The starting design is a nanobody (VHH) of 114 residues, modelled against BrxF, a P-loop-containing protein of the BREX-3 system from Clostridia.

Target sequence: MGRIIQYRLLQSENQTGLMRPVVYCDEKYCESLQQVSLNEKMAALLIKIKPERRTMRLERCFQEVLTNIPENSCIRDFDVLFNPAYKIDVLQLLTVANRSKSFSVLWPGTVADGKLVYAEDGYADYKEYDVEQYDITCVV

Starting nanobody: QVQLVESGGGLVQAGGSLRLSCAASGSISNILFMGWYRQAPGKQRELVAAIASSGSTYYADSVKGRFTLSRDNAKNTVYLQMNSLKPEDTAVYYCNVESARSYWGQGTQVTVSS

The two are predicted to dock like this:
């Protein structure tokens, strides 16, 4: 079950007890981490793939990026995963990937009312994620 | 609302050159690609050239060596320099920007006469 905790309380928490991935909701909380832009890395791979094949190749491209980044990186700028054509549950993808590669993420949207929110209501890429439905630690 | 505006199309003789430009009317966050598609009458729209946020480029085989894509990040503008034009290059050229959303221009006609 996912939790929302304040950053100052993260400092006092037993690190081995946190559900992973850790999801930072403010850039200042991950400034000391090595940051990796997923949009940049994915675009370099996807541009070489015909547009009609990108949906079926997306997950392989993501795994290729994960293989080549340092352990314990903070992944940021992952808007590419929210493209509705790919039909991905982004938090589920990140949770599953975290079982084999340690990383945290910087959320590219907002947090409100126990939910991680991407984009704006009325747009095709809009998503809400109920934090309690995922095995994550959301840091505010 | 962001809109893409193309310019630079027109009529040119084979072997000639044109320079297309595409400007965004606002800011687009987290761009993956900017580039150009084209559609000839009765044909499917095809990717001509694109540039990723990393600077990596793609060119369709039919235009490699003749077309050059460039961008001016300060003006949110992408350019397509089209040299050694052939009648086969005749099409409507569409500017495209990809992020988590897909943005398209209205298109600009390029006609290459023999």

Numbering runs sequentially along each chain and follows no antibody scheme. In CDR1, Asn30 hydrogen-bonds to the target's Asp79, while Leu32 and Phe33 rest on a largely nonpolar surface that includes Ala43, Leu46, Ile47 and Val80. CDR2 meets the target's Ile47 through Ala50 and Tyr58. In CDR3, Ala100 and Arg101 lie against the region of the target's Tyr118, Tyr123 and Asp125. All structures and effects described here are computed from predicted interfaces, and none is measured.

## Variant 1: S102D

Ser102, in the binder's CDR3, has no steady contact with the target. With aspartate there, the modelled interaction gets much stronger, and this becomes the parent sequence. Asp102 makes no steady contact either. Elsewhere, the Asn30 backbone gains a hydrogen bond to the target's Asn39, Ser54 reaches its Ala44, and Ala52 takes over from Ala50 against its Ile47. The benefit seems indirect, perhaps arising from how the loops settle.

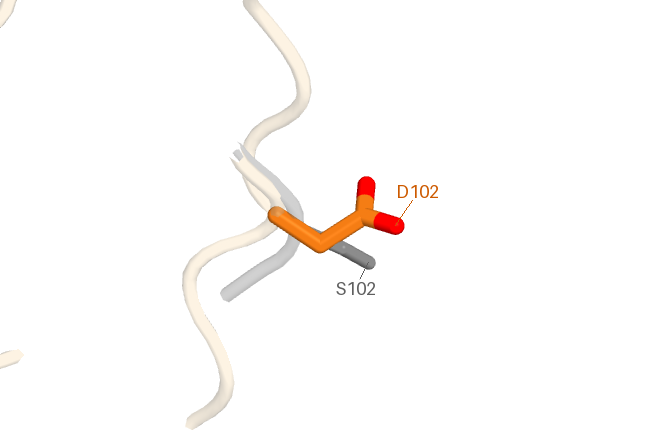
S102D, with no target residue near enough to draw; in the close-ups the old side chain is gray, the new one orange and target residues blue. The close-ups each come from a single predicted structure, whose polar contacts are dashed; the text follows the consensus of the predictions, so the two can differ.

## Variant 2: A50G

Ala50 of CDR2 now only grazes the target's Ile47. The glycine variant is far less likely to bind, by the model, and has no reliable pose. So marginal a contact hardly explains this; the methyl group may instead help hold the nanobody's own strand in shape.

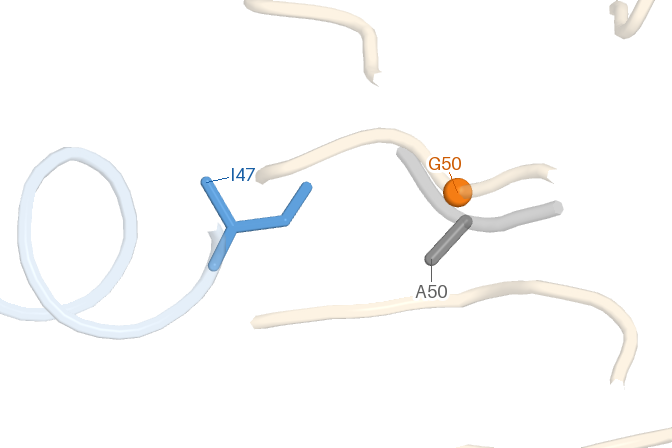
A50G beside the target's Ile47.

## Variant 3: N30Y and S53R

The binder's Asn30 lies against the target's Asp77 and Asp79, hydrogen-bonding to Asp79 and, through its backbone, to Asn39. Ser53 in CDR2 brushes the target's Asn39, Glu40 and Ala43. Together the replacements make the modelled interaction much weaker, and the complex becomes uncertain. Either bulky newcomer could crowd the site, but their effects cannot be separated.

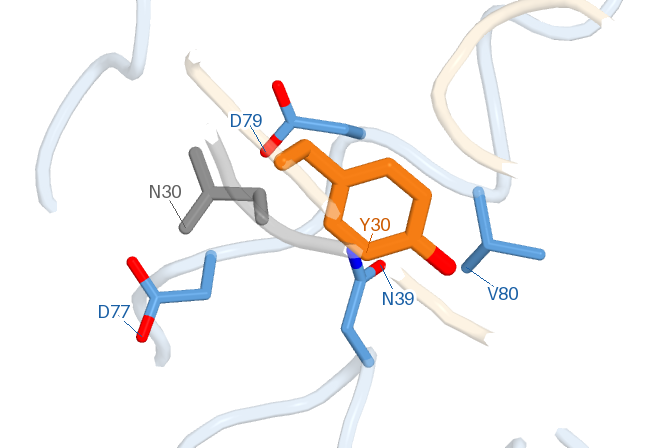
N30Y, laid onto the parent's pose, with the target's Asn39, Asp77, Asp79 and Val80.

## Variant 4: F33Y and S54N

Phe33 of CDR1 sits against the target's Ala43, Leu46, Ile47 and Arg54, and Ser54 of CDR2 against its Ala44. Predicted binding weakens sharply. Tyr33 hydrogen-bonds to the backbone of Ala43 and Ile47 but loses Leu46 and Arg54, while Asn54 only skims Glu40 and Ala44. The binder also loses the Asn30 bond to Asn39 and the Ala52 contact with Ile47. New hydrogen bonds apparently fail to repay the lost packing, though either replacement could be responsible.

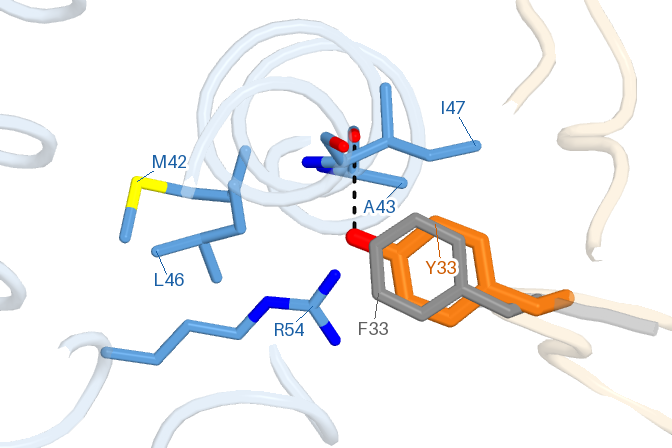
F33Y among the target's Met42, Ala43, Leu46, Ile47 and Arg54.

## Variant 5: L32K and S54K

The binder's Leu32 nestles among the target's Asn39, Ala43 and Val80, while Ser54 touches its Ala44. With two lysines, the model finds binding much less likely and cannot place the nanobody with confidence. Both bring a long, charged side chain to mostly nonpolar neighbours, a plausible cost at either position.

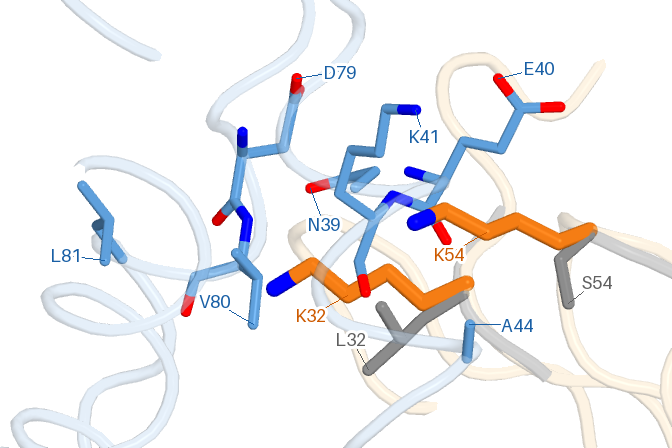
L32K and S54K, overlaid on the parent's pose, near target residues including Asn39, Glu40, Ala44 and Val80.

## Variant 6: L32N

Here Leu32 alone is replaced, at its seat on the target's Asn39, Ala43 and Val80. The modelled interaction is much weaker, with no dependable pose. Asparagine is close to leucine in size but polar, which suggests that this spot needs a hydrocarbon surface.

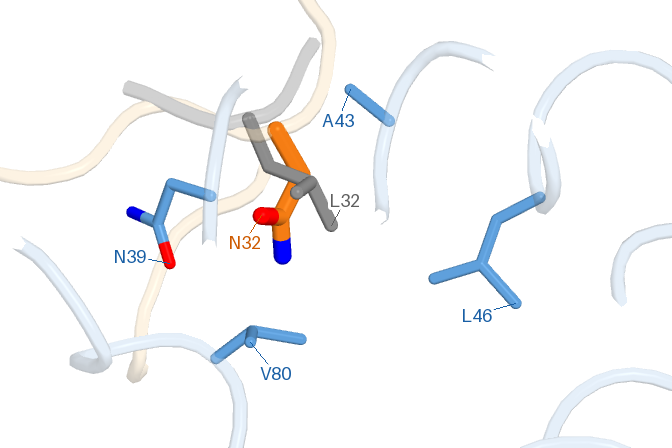
L32N, placed on the parent's pose, with the target's Asn39, Ala43, Leu46 and Val80.

## Variant 7: Y58S

Tyr58 of CDR2 leans on the target's Ile47. Serine makes the modelled interaction stronger, and the parent sequence now carries Y58S with S102D. Ser58 still meets Ile47, although the binder's Ser54 slips off Ala44. The ring is evidently dispensable; a smaller residue may sit more easily here, but the contacts do not explain the gain.

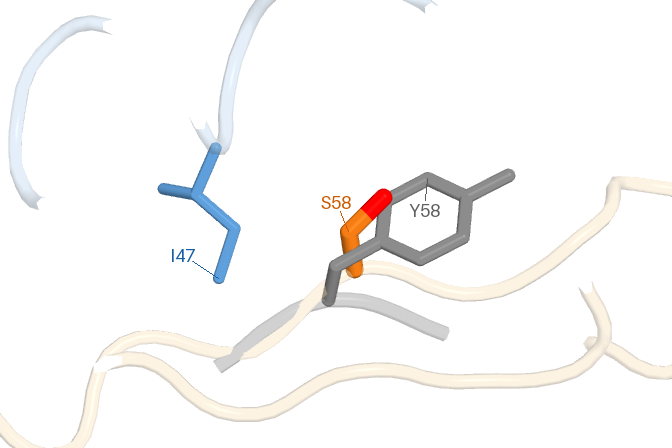
Y58S next to the target's Ile47.

## Variant 8: A100Q and R101M

In CDR3, Ala100 fits against the target's Asp79, Phe82, Tyr118 and Asp125. Arg101 lies along its Tyr123 and forms salt bridges with Glu120 and Asp125. This pair leaves the nanobody far less likely to bind, by the model, and its placement unresolved. Glutamine may overfill the space around alanine, and methionine cannot form salt bridges; either could suffice.

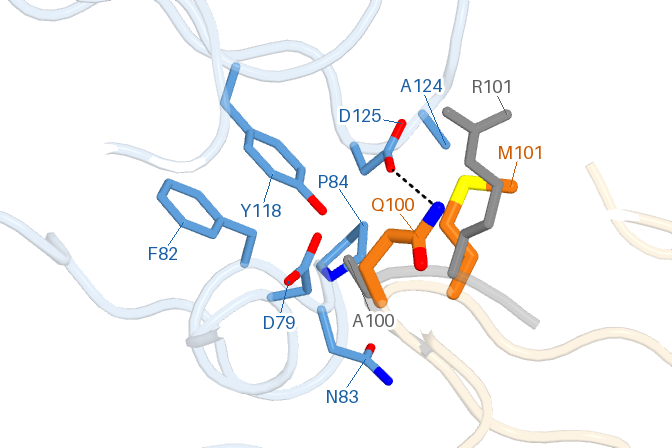
A100Q and R101M with target residues including Asp79, Phe82, Tyr118 and Asp125.

## Variant 9: L32I and F33L

Between them, the binder's Leu32 and Phe33 cover the target's Asn39, Ala43, Leu46, Ile47, Arg54 and Val80. The modelled interaction gets much weaker. The pose shifts, Ile32 loses Ala43, and Leu33 loses Leu46 and Arg54. The binder's Glu98 gains a salt bridge to the target's Arg54, but Asn30 leaves Asp77 and Ala100 leaves Asp79. Since both replacements are hydrophobic, shape seems to matter at one or both positions.

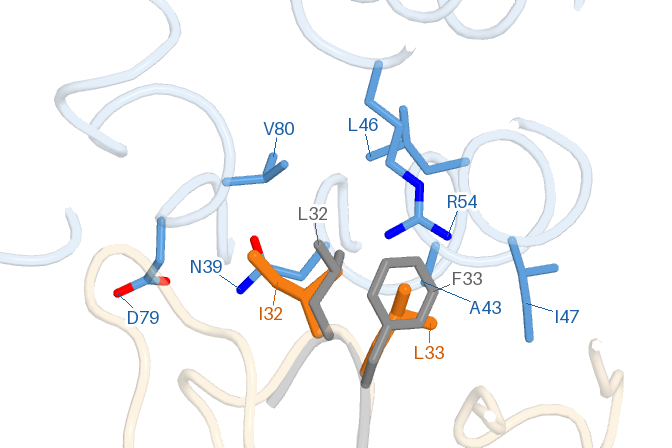
L32I and F33L with target residues including Asn39, Ala43, Leu46, Ile47, Arg54 and Val80.

## Variant 10: T57L

Thr57 of CDR2 makes only glancing contact with the target's Ile47. Leucine leaves predicted binding about the same, and the parent is kept. Leu57 comes no closer to real packing, while Asn30 loses the target's Asp77 and Leu32 its Asn39. The position probably lies too far out for added hydrocarbon to help.

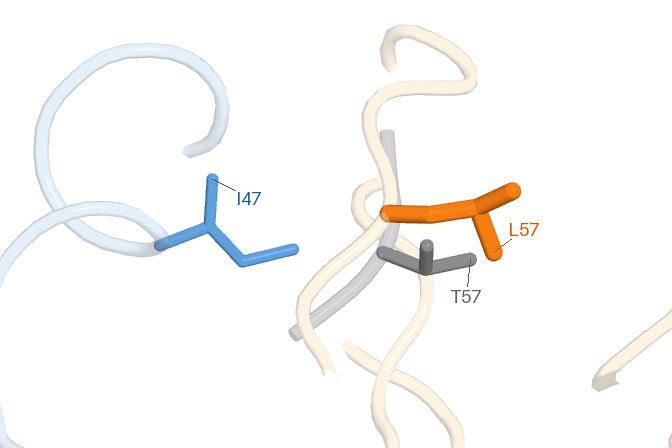
T57L near the target's Ile47.

## Variant 11: E98M

Glu98 in CDR3 lightly touches the target's Arg54, Asn83 and Tyr86. With methionine, binding becomes far less likely by the model. Met98 settles on the target's Leu46, which the binder's Phe33 loses. The binder's Tyr37 gains Pro51 and a hydrogen bond to Arg54, and Ala50 regains Ile47, but its Leu47 leaves Pro51 and Asn30 leaves Asp77. Methionine may displace Phe33, or the negative charge near Arg54 may be missed.

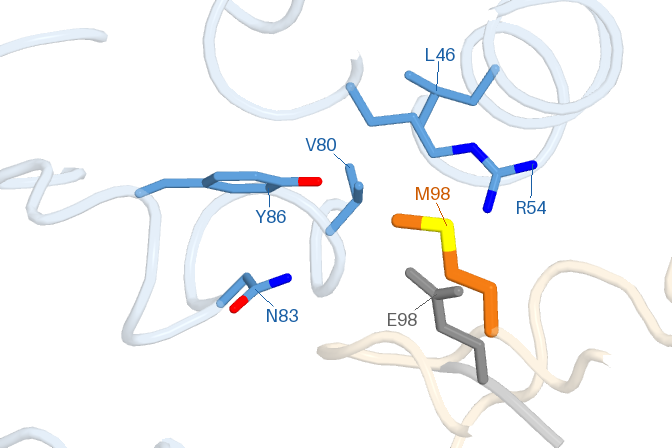
E98M with the target's Leu46, Arg54, Val80, Asn83 and Tyr86.

## Variant 12: R101Y

The binder's Arg101, which pairs with the target's Glu120 and Asp125 and rests on Tyr123, is now replaced on its own. The modelled interaction weakens greatly, and no trustworthy pose emerges. Tyrosine, like the methionine tried earlier, offers packing surface without charge, so this acidic loop probably needs a positive partner.

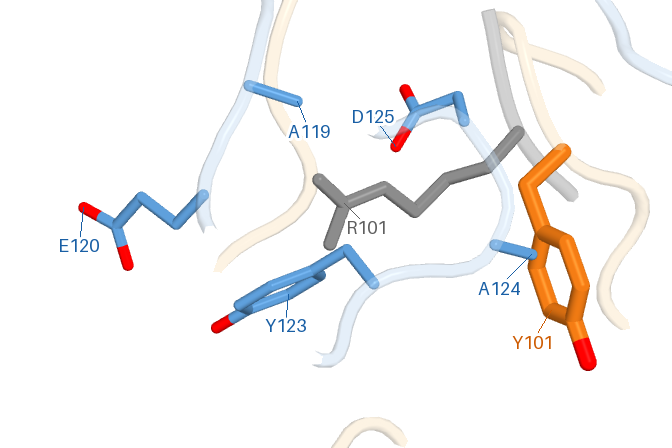
R101Y beside the target's Ala119, Glu120, Tyr123, Ala124 and Asp125.

## Variant 13: L32I and A50L

The binder's Leu32 contacts the target's Asn39, Ala43 and Val80, and Ala50 just reaches its Ile47. The model rates this variant much less likely to bind and leaves its position in doubt. Isoleucine branches nearer the backbone and may fit poorly, or leucine may be too large at position 50. Neither is tested alone.

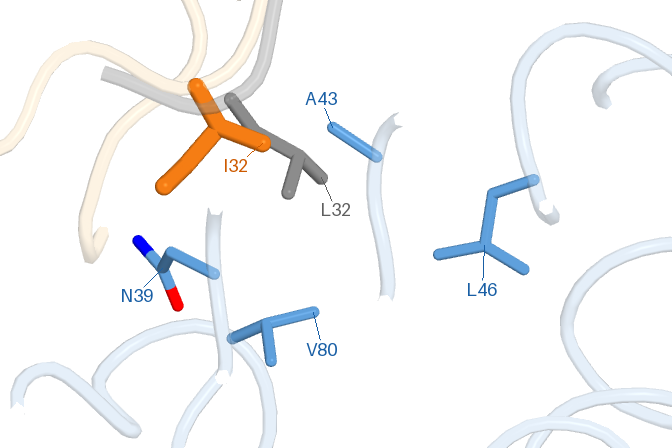
L32I, superimposed on the parent's pose, with the target's Asn39, Ala43, Leu46 and Val80.

## Variant 14: L32D

Aspartate takes the place of the binder's Leu32 against the target's Asn39, Ala43 and Val80. Predicted binding is far weaker, and the model settles on no convincing arrangement. As with asparagine, nonpolar packing is probably lost, with the added cost of burying a charge.

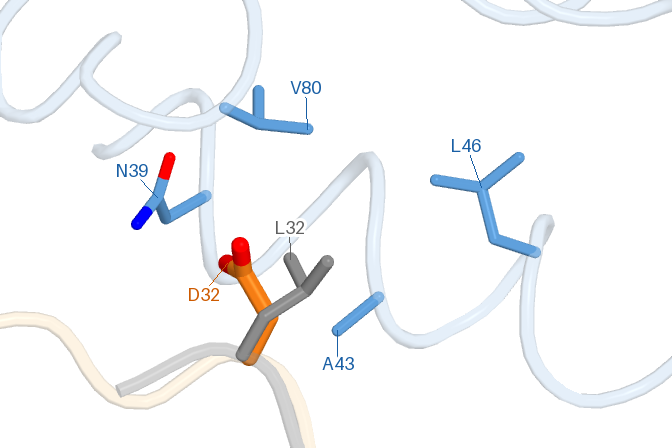
L32D, set on the parent's pose, among the target's Asn39, Ala43, Leu46 and Val80.

## Variant 15: S53V and D102Q

The binder's Ser53 skims the target's Glu40 and Ala43, while Asp102 has no steady partner. The modelled interaction gets stronger, and both replacements join Y58S in the parent sequence. Val53 packs against Glu40, and Gln102 remains without steady contact. Ser54 returns to the target's Ala44, while Asn30 loses Asp77 and Ala100 loses Asp79. Valine against the hydrocarbon part of Glu40 is a plausible reason, but position 102 has mattered without contacts before, so the credit cannot be assigned.

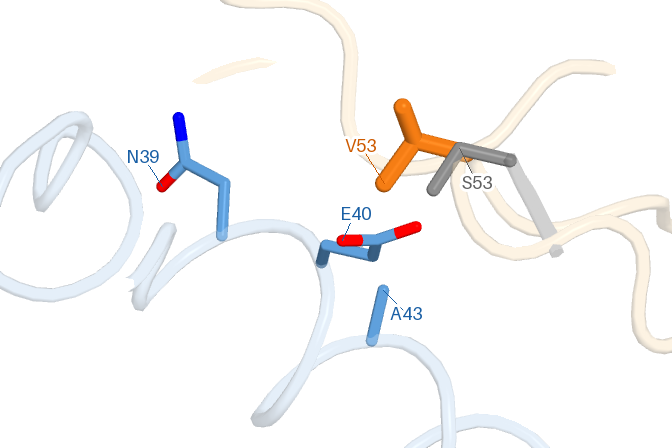
S53V with the target's Asn39, Glu40 and Ala43.

## Variant 16: L32Y

In the new parent, Leu32 still sits on the target's Asn39, Ala43 and Val80. Tyrosine makes the nanobody far less likely to bind, by the model. The pose moves, Tyr32 keeps only Val80, and Ser54 loses the target's Ala44. The ring seems too large for the space that leucine fills.

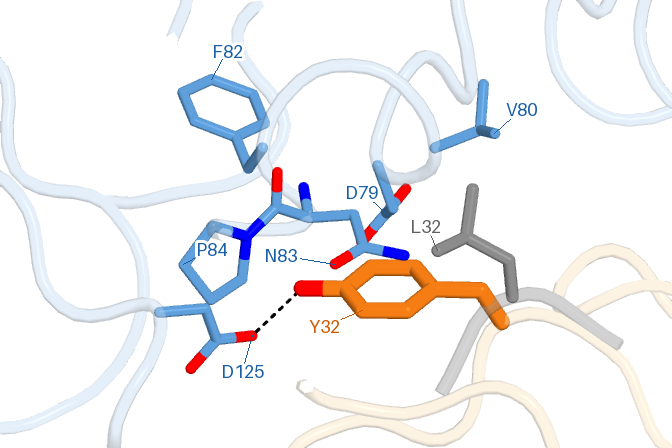
L32Y, with the parent laid onto the new pose, near target residues including Asp79, Val80 and Phe82.

## Variant 17: N30Q

The binder's Asn30 now simply rests against the target's Asp79. With glutamine, the modelled interaction is essentially unchanged, and the parent stays. Gln30 keeps Asp79 and adds a hydrogen bond to Asn39, which may merely replace a bond to water.

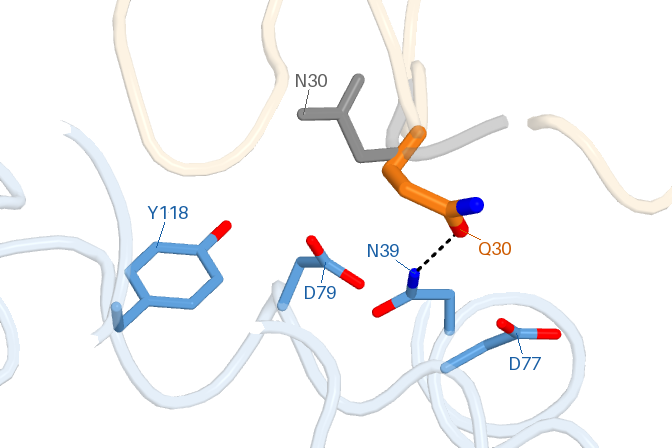
N30Q with the target's Asn39, Asp77, Asp79 and Tyr118.

## The resulting design

The best design is variant 15, which differs from the start by S53V, Y58S and S102Q. Its predicted interaction is much stronger than that of the start, and its interface is modelled with confidence.

Final nanobody: QVQLVESGGGLVQAGGSLRLSCAASGSISNILFMGWYRQAPGKQRELVAAIAVSGSTSYADSVKGRFTLSRDNAKNTVYLQMNSLKPEDTAVYYCNVESARQYWGQGTQVTVSS

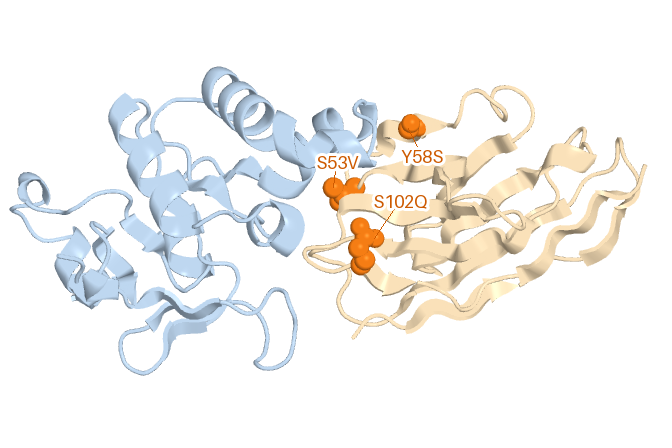
The whole final complex, with the target pale blue, the binder pale orange and the side chains that differ from the start as orange spheres.

## What BrxF asks of a binder

The predictions favor a closely fitted nonpolar pair over the target's Ala43, Leu46, Ile47 and Val80. Binder position 32 needs leucine, with polar, charged and aromatic substitutes each faring far worse. Phenylalanine is favored at 33, although its alternatives appear only in double replacements. The other anchor is Arg101, whose positive charge meets the target's Glu120 and Asp125, beside a small Ala100 tucked against Phe82 and Tyr118.

Along the target's helix from Glu40 to Ile47, the model favors compact binder side chains: Ala50, Ala52, Val53, Ser54 and Ser58. Glu98 is worth keeping despite its light contacts, and position 102 can matter without steady contact, while leucine at 57 or glutamine at 30 makes little difference. The changes to avoid are reshaping the nonpolar pair, removing the charge at 98 or 101, and placing glycine at 50. An added hydrogen bond or salt bridge is no sign of stronger predicted binding when packing is lost with it.